An arginine on a strand of the target, the peptidase propeptide and YPEB domain-containing protein, lies at the centre of the site, where loops from both chains of an antibody Fv meet it. Beside it are a basic loop, a patch of hydrophobic side chains and a helix bearing a glutamate.

Target sequence: MKTQFFPMLLVASLSILLPNTEVFAKKSEQEMVRDAVRRGEILPLKQILELVNAEFDGDIIEIELDEDDDEWVYEIKVLTPQNRILEIEIDARKGRILDVDHK

Starting Fv: VH: QVQLQESGPGLVKPSETLSLTCSISGVSVSSLTWSWIRQSPGKGLEWIGYIDRSGYTIYNPSLKSRLTISVDTSKNQFSLKITSVTAADTAVYYCASEDEETDYAFDYWGQGTPVTVSS VL: EIVLTQSPATLSVSPGGRASLSCRASQSVLNFLSWYQQKPGQAPRLVIYGASNRATDISPRFSGSRSGTDFNLTISRMQSGDFAVYFCQQNLGLTYTFGQGTKLEIK

Predicted complex (target, then binder):
Amino acid sequence: MKTQFFPMLLVASLSILLPNTEVFAKKSEQEMVRDAVRRGEILPLKQILELVNAEFDGDIIEIELDEDDDEWVYEIKVLTPQNRILEIEIDARKGRILDVDHK
Amino acid sequence: QVQLQESGPGLVKPSETLSLTCSISGVSVSSLTWSWIRQSPGKGLEWIGYIDRSGYTIYNPSLKSRLTISVDTSKNQFSLKITSVTAADTAVYYCASEDEETDYAFDYWGQGTPVTVSS
Amino acid sequence: EIVLTQSPATLSVSPGGRASLSCRASQSVLNFLSWYQQKPGQAPRLVIYGASNRATDISPRFSGSRSGTDFNLTISRMQSGDFAVYFCQQNLGLTYTFGQGTKLEIK
């Protein structure tokens, strides 16, 4: 997990949720992700799900896409047949597993 | 500078386990991702699998059921085991490094070690 | 599985000439394609990564390019040390594949 300082005041209120970034006249997070996929900078979600389903047994129960220091990371939770949760981080640019954590 | 050297027996009998070791110098085995690649006569290069810095392994699906890649940090080595070998496993085996700087291309290679599977 | 098809199988080029080697991917690999040079009795050596980036200590006579799923390696002003077998390799996603190789030989 990359360490970043997340200002507490940006979590709850009117504030822009991008960490340590001024967000005047910026596109929404959804628009930024869509543009990155169109430019081929990150893989579409469908392809990431295919990679996860090929490598891990279980049901995907949560998907989150996060941007940190110009890197996009898919954070995925899989409920295994043993009723445990795997937390998987995948580099959105090339589909490489960065971390697998058992909860 | 990163250097890799494969070692292991050059001759393995069919149905037995092929076991190879790659010795690393110049960096910690825990600092990079490490792959095994083999090259058979007339068939070209085949990626076998890798082990990343966290110890997670990804294997070529065609070989996955017979493979184990592991790390020994105390010896600064990583290893390959292939069970139930046949003549099709005869090849030159290479270990190689991968790093984020080259988008995990194979940037440093060992010199290769030939392995023959024969009675 | 992503299949990489290299062409031609053998390419003959005069010293000082220009070589163009092709690698076609069976599906998109974005820019995650590398080129390796292998001389007889030696391990492969990384030449190009990320479709177009030269590896360390690789001459600017080597260049890589991409158009969709078609990739090219171009070598200008061929020198004696450039005659070798060249392999492309993709590393998109979790599993990696190689092309079958192009032998670049002296004409």

Residues are numbered sequentially along each chain, not by an antibody scheme. All structures and binding effects here are computed, and none is an experimental measurement. Each mutant is made from, and compared with, the parent sequence, meaning the best design so far.

Light Leu94Val, in CDR-L3, gives a large predicted loss. The leucine rests against target Leu51, Glu55 and Ile97, spanning helix and strand, whereas the valine mutant cannot be placed reliably on the target. Valine is shorter and branches closer to the backbone, so it probably cannot reach across this patch.

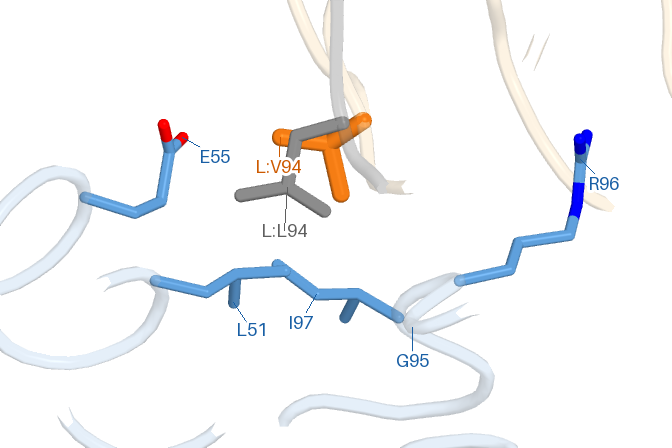
Light Leu94Val near target Leu51, Glu55 and Ile97, with the old side chain in gray, the new one in orange and target residues in blue. Throughout, dashed lines are the polar contacts of just the one model drawn; the discussion ignores those that don't recur across predictions.

With heavy Tyr50His, in CDR-H2, predicted affinity rises. Tyrosine lies against target Arg96, while the smaller histidine only grazes it. Elsewhere, heavy Asp103 gains a backbone hydrogen bond to target Lys94, and heavy Tyr104 stops packing against that lysine. A smaller ring may let the neighbouring loops settle differently around the arginine. His50 joins the parent sequence.

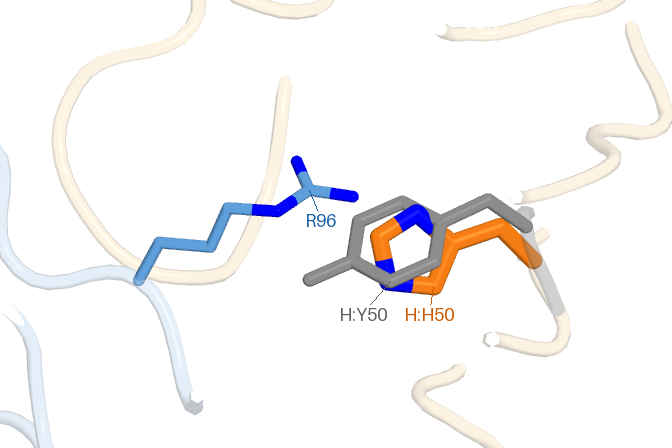
Heavy Tyr50His beside target Arg96.

Heavy Tyr104Gln, in CDR-H3, underperforms badly in silico. Glutamine keeps the tyrosine's packing against target Arg96 and adds a hydrogen bond to target Lys94. Heavy Thr33 loses its hydrogen bond to the arginine, but a like-charge approach between heavy Glu100 and target Glu71 also disappears. These contacts do not explain so large a loss.

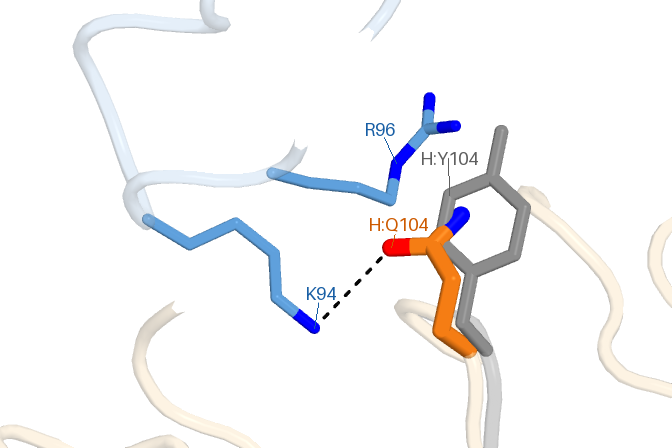
Heavy Tyr104Gln with target Lys94 and Arg96.

Light Phe32Leu, in CDR-L1, makes the modelled interface deteriorate sharply. The phenylalanine lies against target Arg93 and Lys94, and with leucine no dependable binding arrangement emerges. A flat ring probably supports these long basic side chains better than a branched aliphatic group does.

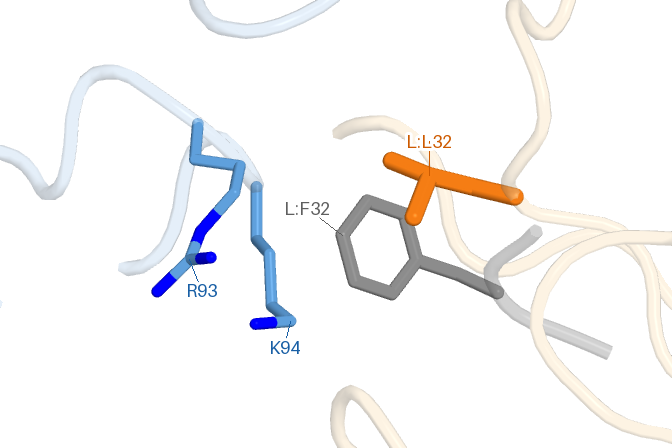
Light Phe32Leu next to target Arg93 and Lys94.

Heavy Thr33His, in CDR-H1, is expected to hurt greatly. Threonine hydrogen-bonds to target Arg96, while the mutant's position on the target is uncertain. A bulkier imidazole may not fit where the small hydroxyl meets the arginine.

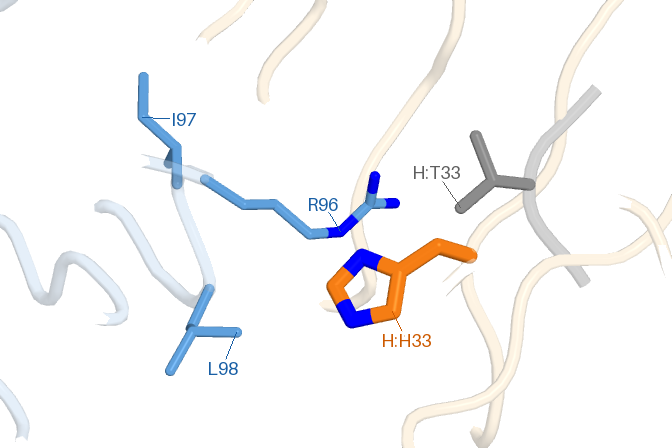
Heavy Thr33His near target Arg96, Ile97 and Leu98.

For heavy His50Tyr + heavy Tyr56Trp, both in CDR-H2, predicted affinity falls. The restored Tyr50 again presses on target Arg96, and heavy Asp103 loses its backbone hydrogen bond to target Lys94. Tryptophan still covers target Phe56, Ile97 and Val100 but lacks the tyrosine's hydrogen bond to target Glu55. Undoing the earlier gain probably contributes, so the tryptophan's own share is unclear.

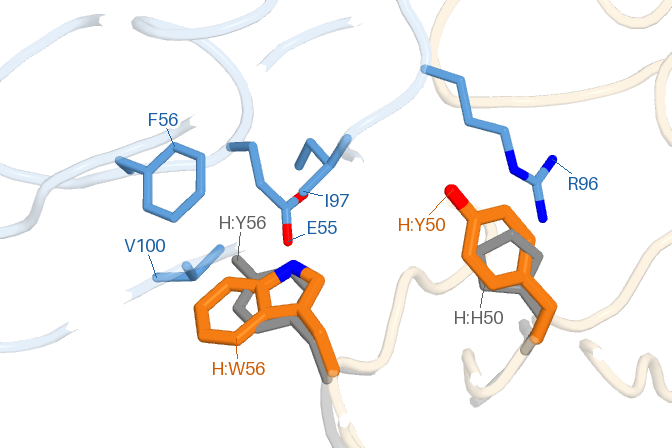
Heavy His50Tyr + heavy Tyr56Trp with target Glu55, Phe56, Arg96, Ile97 and Val100.

Light Phe32Asp + light Gly93Leu brings a large predicted loss. In the parent sequence, the ring supports target Arg93 and Lys94, and the CDR-L3 glycine makes a backbone-to-backbone hydrogen bond with that lysine. The mutant yields no trustworthy complex, despite offering an acid to a basic loop. Removing the ring, crowding the backbone contact or both could be responsible.

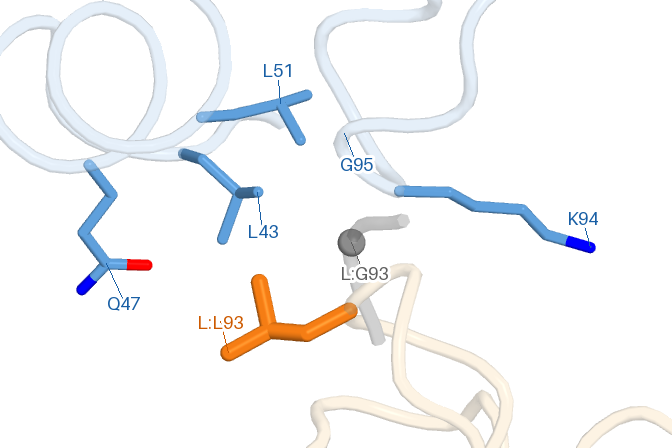
Light Gly93Leu among target Leu43, Gln47, Leu51, Lys94 and Gly95.

Light Phe32Tyr + light Gly93Gln underperforms by a wide margin in silico. An aromatic ring remains available for target Arg93 and Lys94, yet the Fv again finds no convincing placement. Suspicion falls on the loss of glycine, which lets backbones approach closely and adopt unusual angles, but neither substitution is tested alone.

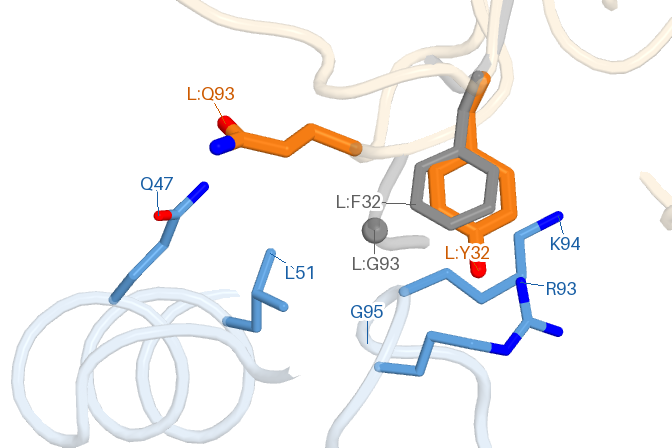
Light Phe32Tyr + light Gly93Gln, laid onto the parent's pose, near target Gln47, Leu51, Arg93, Lys94 and Gly95.

Heavy Asp103Asn, in CDR-H3, sends predicted affinity steeply down. Aspartate forms a salt bridge with target Arg93 and a backbone hydrogen bond to target Lys94, while the asparagine complex is too uncertain to interpret. Because the two side chains are nearly the same shape, the negative charge is probably what matters.

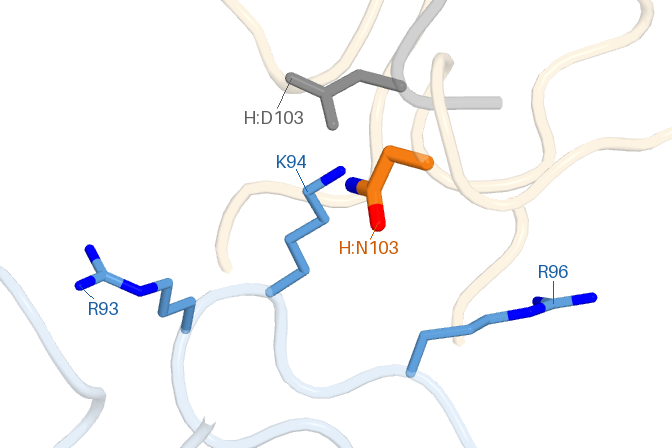
Heavy Asp103Asn beside target Arg93, Lys94 and Arg96.

With heavy Tyr104Lys, the modelled interface deteriorates severely. Tyrosine leans on target Arg96, and the lysine mutant has no well-defined position on the target. A likely cause is repulsion, since the new positive charge would sit near target Lys94 and Arg96.

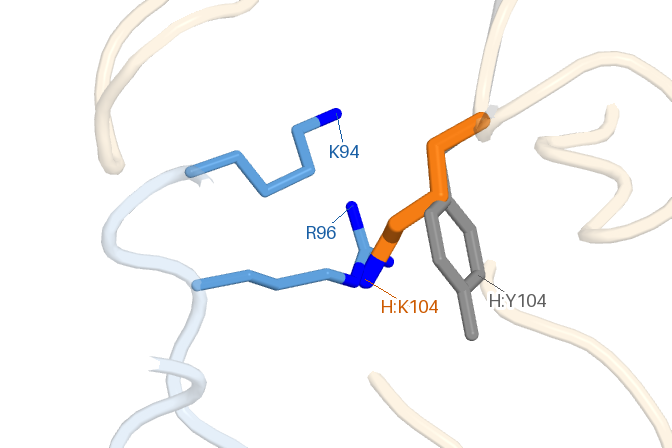
Heavy Tyr104Lys, laid onto the parent's pose, with target Lys94 and Arg96.

Heavy Tyr104Asp + light Leu30Asn outperforms the parent sequence in silico. Aspartate keeps the packing against target Arg96 and adds salt bridges to it and to target Lys94, although light Asn91 loses its backbone hydrogen bond to the lysine. In CDR-L1, Leu30 only brushes target Leu43 and Arg93, and asparagine is similarly peripheral, also skimming target Gly40. Charge pairing is the more plausible explanation, and it fits the poor showing of glutamine and lysine at heavy position 104, but the pair does not isolate it. Both substitutions are carried forward.

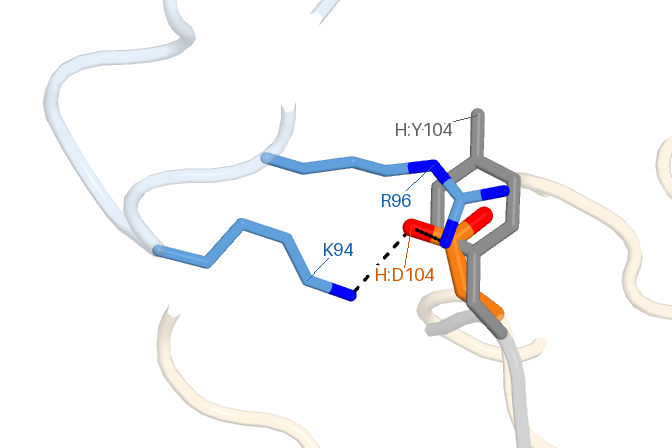
Heavy Tyr104Asp with target Lys94 and Arg96.

Heavy Asp52Asn, in CDR-H2, gives a predicted gain. Aspartate has no persistent contact with the target, whereas asparagine hydrogen-bonds to the backbone of target Ile97 and Leu98. An amide can donate hydrogen bonds as well as accept them, which probably suits an exposed strand better than a carboxylate does. Nearby, heavy Ser54 now bonds to the backbone of target Leu98 and rests against target Asp99. Target Arg96 changes partners, gaining a backbone hydrogen bond with light Asn91 while losing its hydrogen bond with heavy Thr33 and its salt bridge with heavy Glu98. Asn52 enters the parent sequence.

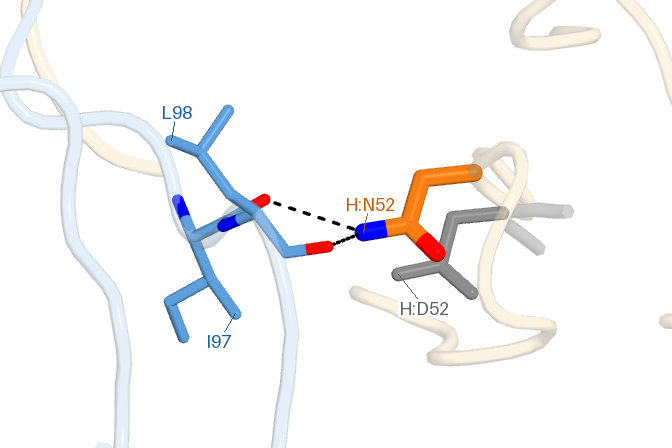
Heavy Asp52Asn alongside target Ile97 and Leu98.

Light Tyr96Phe, in CDR-L3, leaves predicted affinity about the same. The hydrogen bond to target Arg96 goes with the hydroxyl, but the ring stays against the arginine. That bond apparently adds little on balance, and the parent sequence keeps its tyrosine.

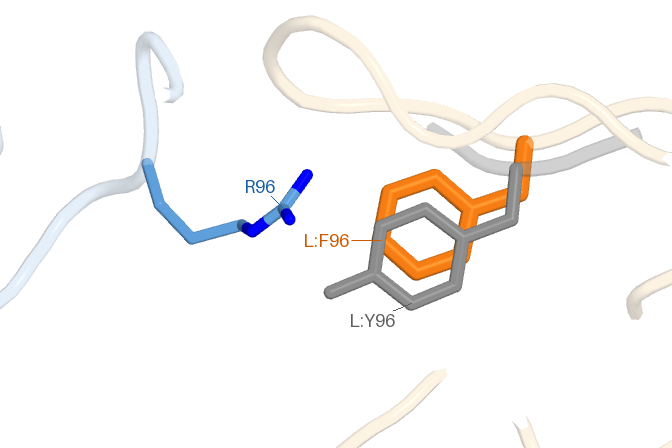
Light Tyr96Phe beside target Arg96.

Heavy Tyr56Phe + light Tyr96Ile is expected to hurt. Phenylalanine retains contact with target Phe56, Ile97 and Val100, but gives up both the hydrogen bond and the packing that tyrosine now makes with target Glu55. Isoleucine, unlike the ring it replaces on target Arg96, makes no lasting contact. The arginine also loses its backbone hydrogen bonds with light Asn91 and Gly93, while gaining a salt bridge with heavy Glu98 and packing from light Leu94. Heavy Asp104 no longer packs against target Lys94. Either substitution could account for the loss.

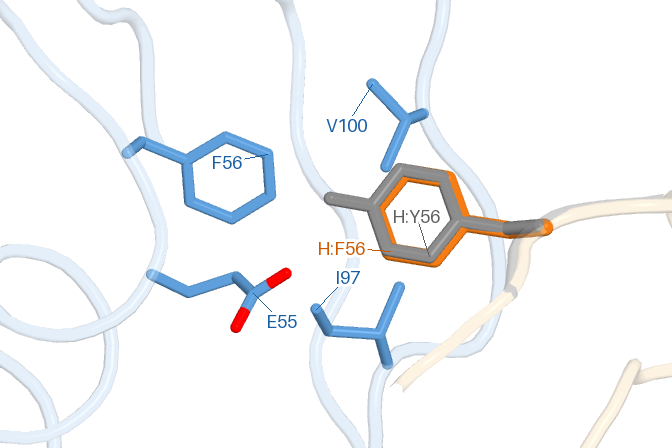
Heavy Tyr56Phe with target Glu55, Phe56, Ile97 and Val100.

With heavy Ile58Lys, in CDR-H2, predicted affinity falls. Lysine lies against target Glu55 as isoleucine does and adds a salt bridge, but heavy Lys64 in the framework loses its own bridge to that glutamate. The new charge therefore seems to replace an existing interaction. Target Arg96 also trades its backbone bonds with light Asn91 and Gly93 for renewed contacts with heavy Thr33 and Glu98, and heavy Asp103 bonds again to target Lys94 through the backbone. No single change clearly explains the decline.

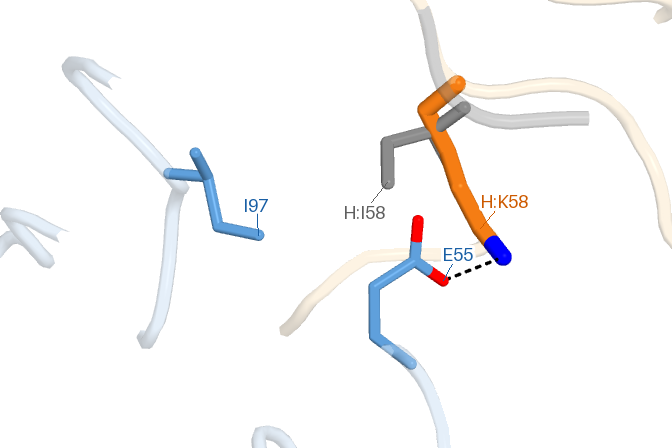
Heavy Ile58Lys near target Glu55 and Ile97.

Heavy Tyr56Trp + light Tyr96Phe underperforms in silico. Tryptophan covers target Phe56, Ile97 and Val100 and here keeps a hydrogen bond to target Glu55, but no longer packs against it. Phenylalanine stays on target Arg96 without a hydrogen bond, and heavy Glu98 regains its salt bridge to that arginine. Since light Tyr96Phe alone is about neutral, tryptophan is the likelier cause. Every replacement of heavy Tyr56 gives up some contact with the glutamate, suggesting that tyrosine fits this spot best.

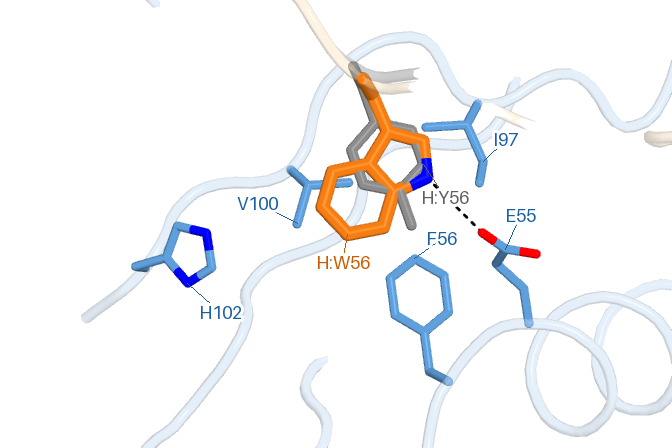
Heavy Tyr56Trp among target Glu55, Phe56, Ile97, Val100 and His102.

The best design overall carries heavy Tyr50His + heavy Asp52Asn + heavy Tyr104Asp + light Leu30Asn. It shows a large predicted gain over the starting Fv, and its interface is modelled with confidence.

Final Fv: VH: QVQLQESGPGLVKPSETLSLTCSISGVSVSSLTWSWIRQSPGKGLEWIGHINRSGYTIYNPSLKSRLTISVDTSKNQFSLKITSVTAADTAVYYCASEDEETDDAFDYWGQGTPVTVSS VL: EIVLTQSPATLSVSPGGRASLSCRASQSVNNFLSWYQQKPGQAPRLVIYGASNRATDISPRFSGSRSGTDFNLTISRMQSGDFAVYFCQQNLGLTYTFGQGTKLEIK

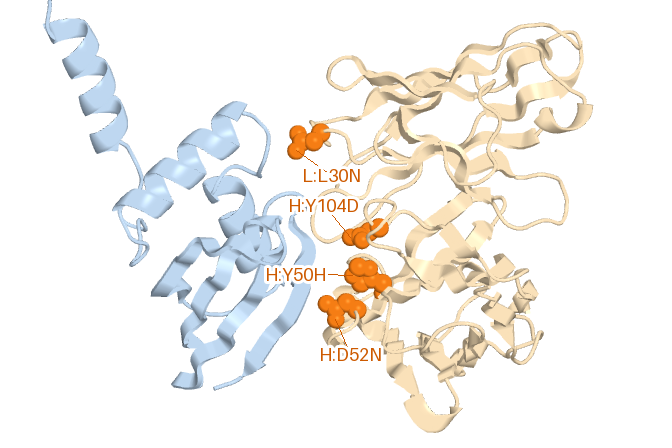
The whole final complex, with the target in pale blue, the binder in pale orange and the side chains that differ from the start as orange spheres.

Against this target, the predictions favor acidic CDR-H3 side chains facing the basic cluster: heavy Asp103 for target Arg93, and heavy Asp104 for target Lys94 and Arg96. The light chain surrounds these charges, with the ring of Phe32 on the basic loop, Leu92 against target Leu43 and Lys94, and backbone hydrogen bonds from Asn91 and Gly93. At light position 96, tyrosine and phenylalanine serve about equally, and at heavy position 50, histidine is preferred to tyrosine.

Along the target's strand and helix, the predictions favor an amide at heavy position 52, which joins heavy Ser54 in bonding to the exposed backbone. They also favor the full reach of light Leu94 and a tyrosine at heavy position 56, which covers the hydrophobic patch while engaging target Glu55. Heavy Ile58 and Lys64 complete the contacts with that glutamate.

Substitutions expected to hurt include neutralizing heavy Asp103, placing lysine or glutamine at heavy position 104, enlarging heavy Thr33 to histidine, adding a competing lysine at heavy position 58, shortening light Leu94 and removing the ring of light Phe32. Larger side chains at light position 93 also look risky, although that evidence comes only from paired substitutions.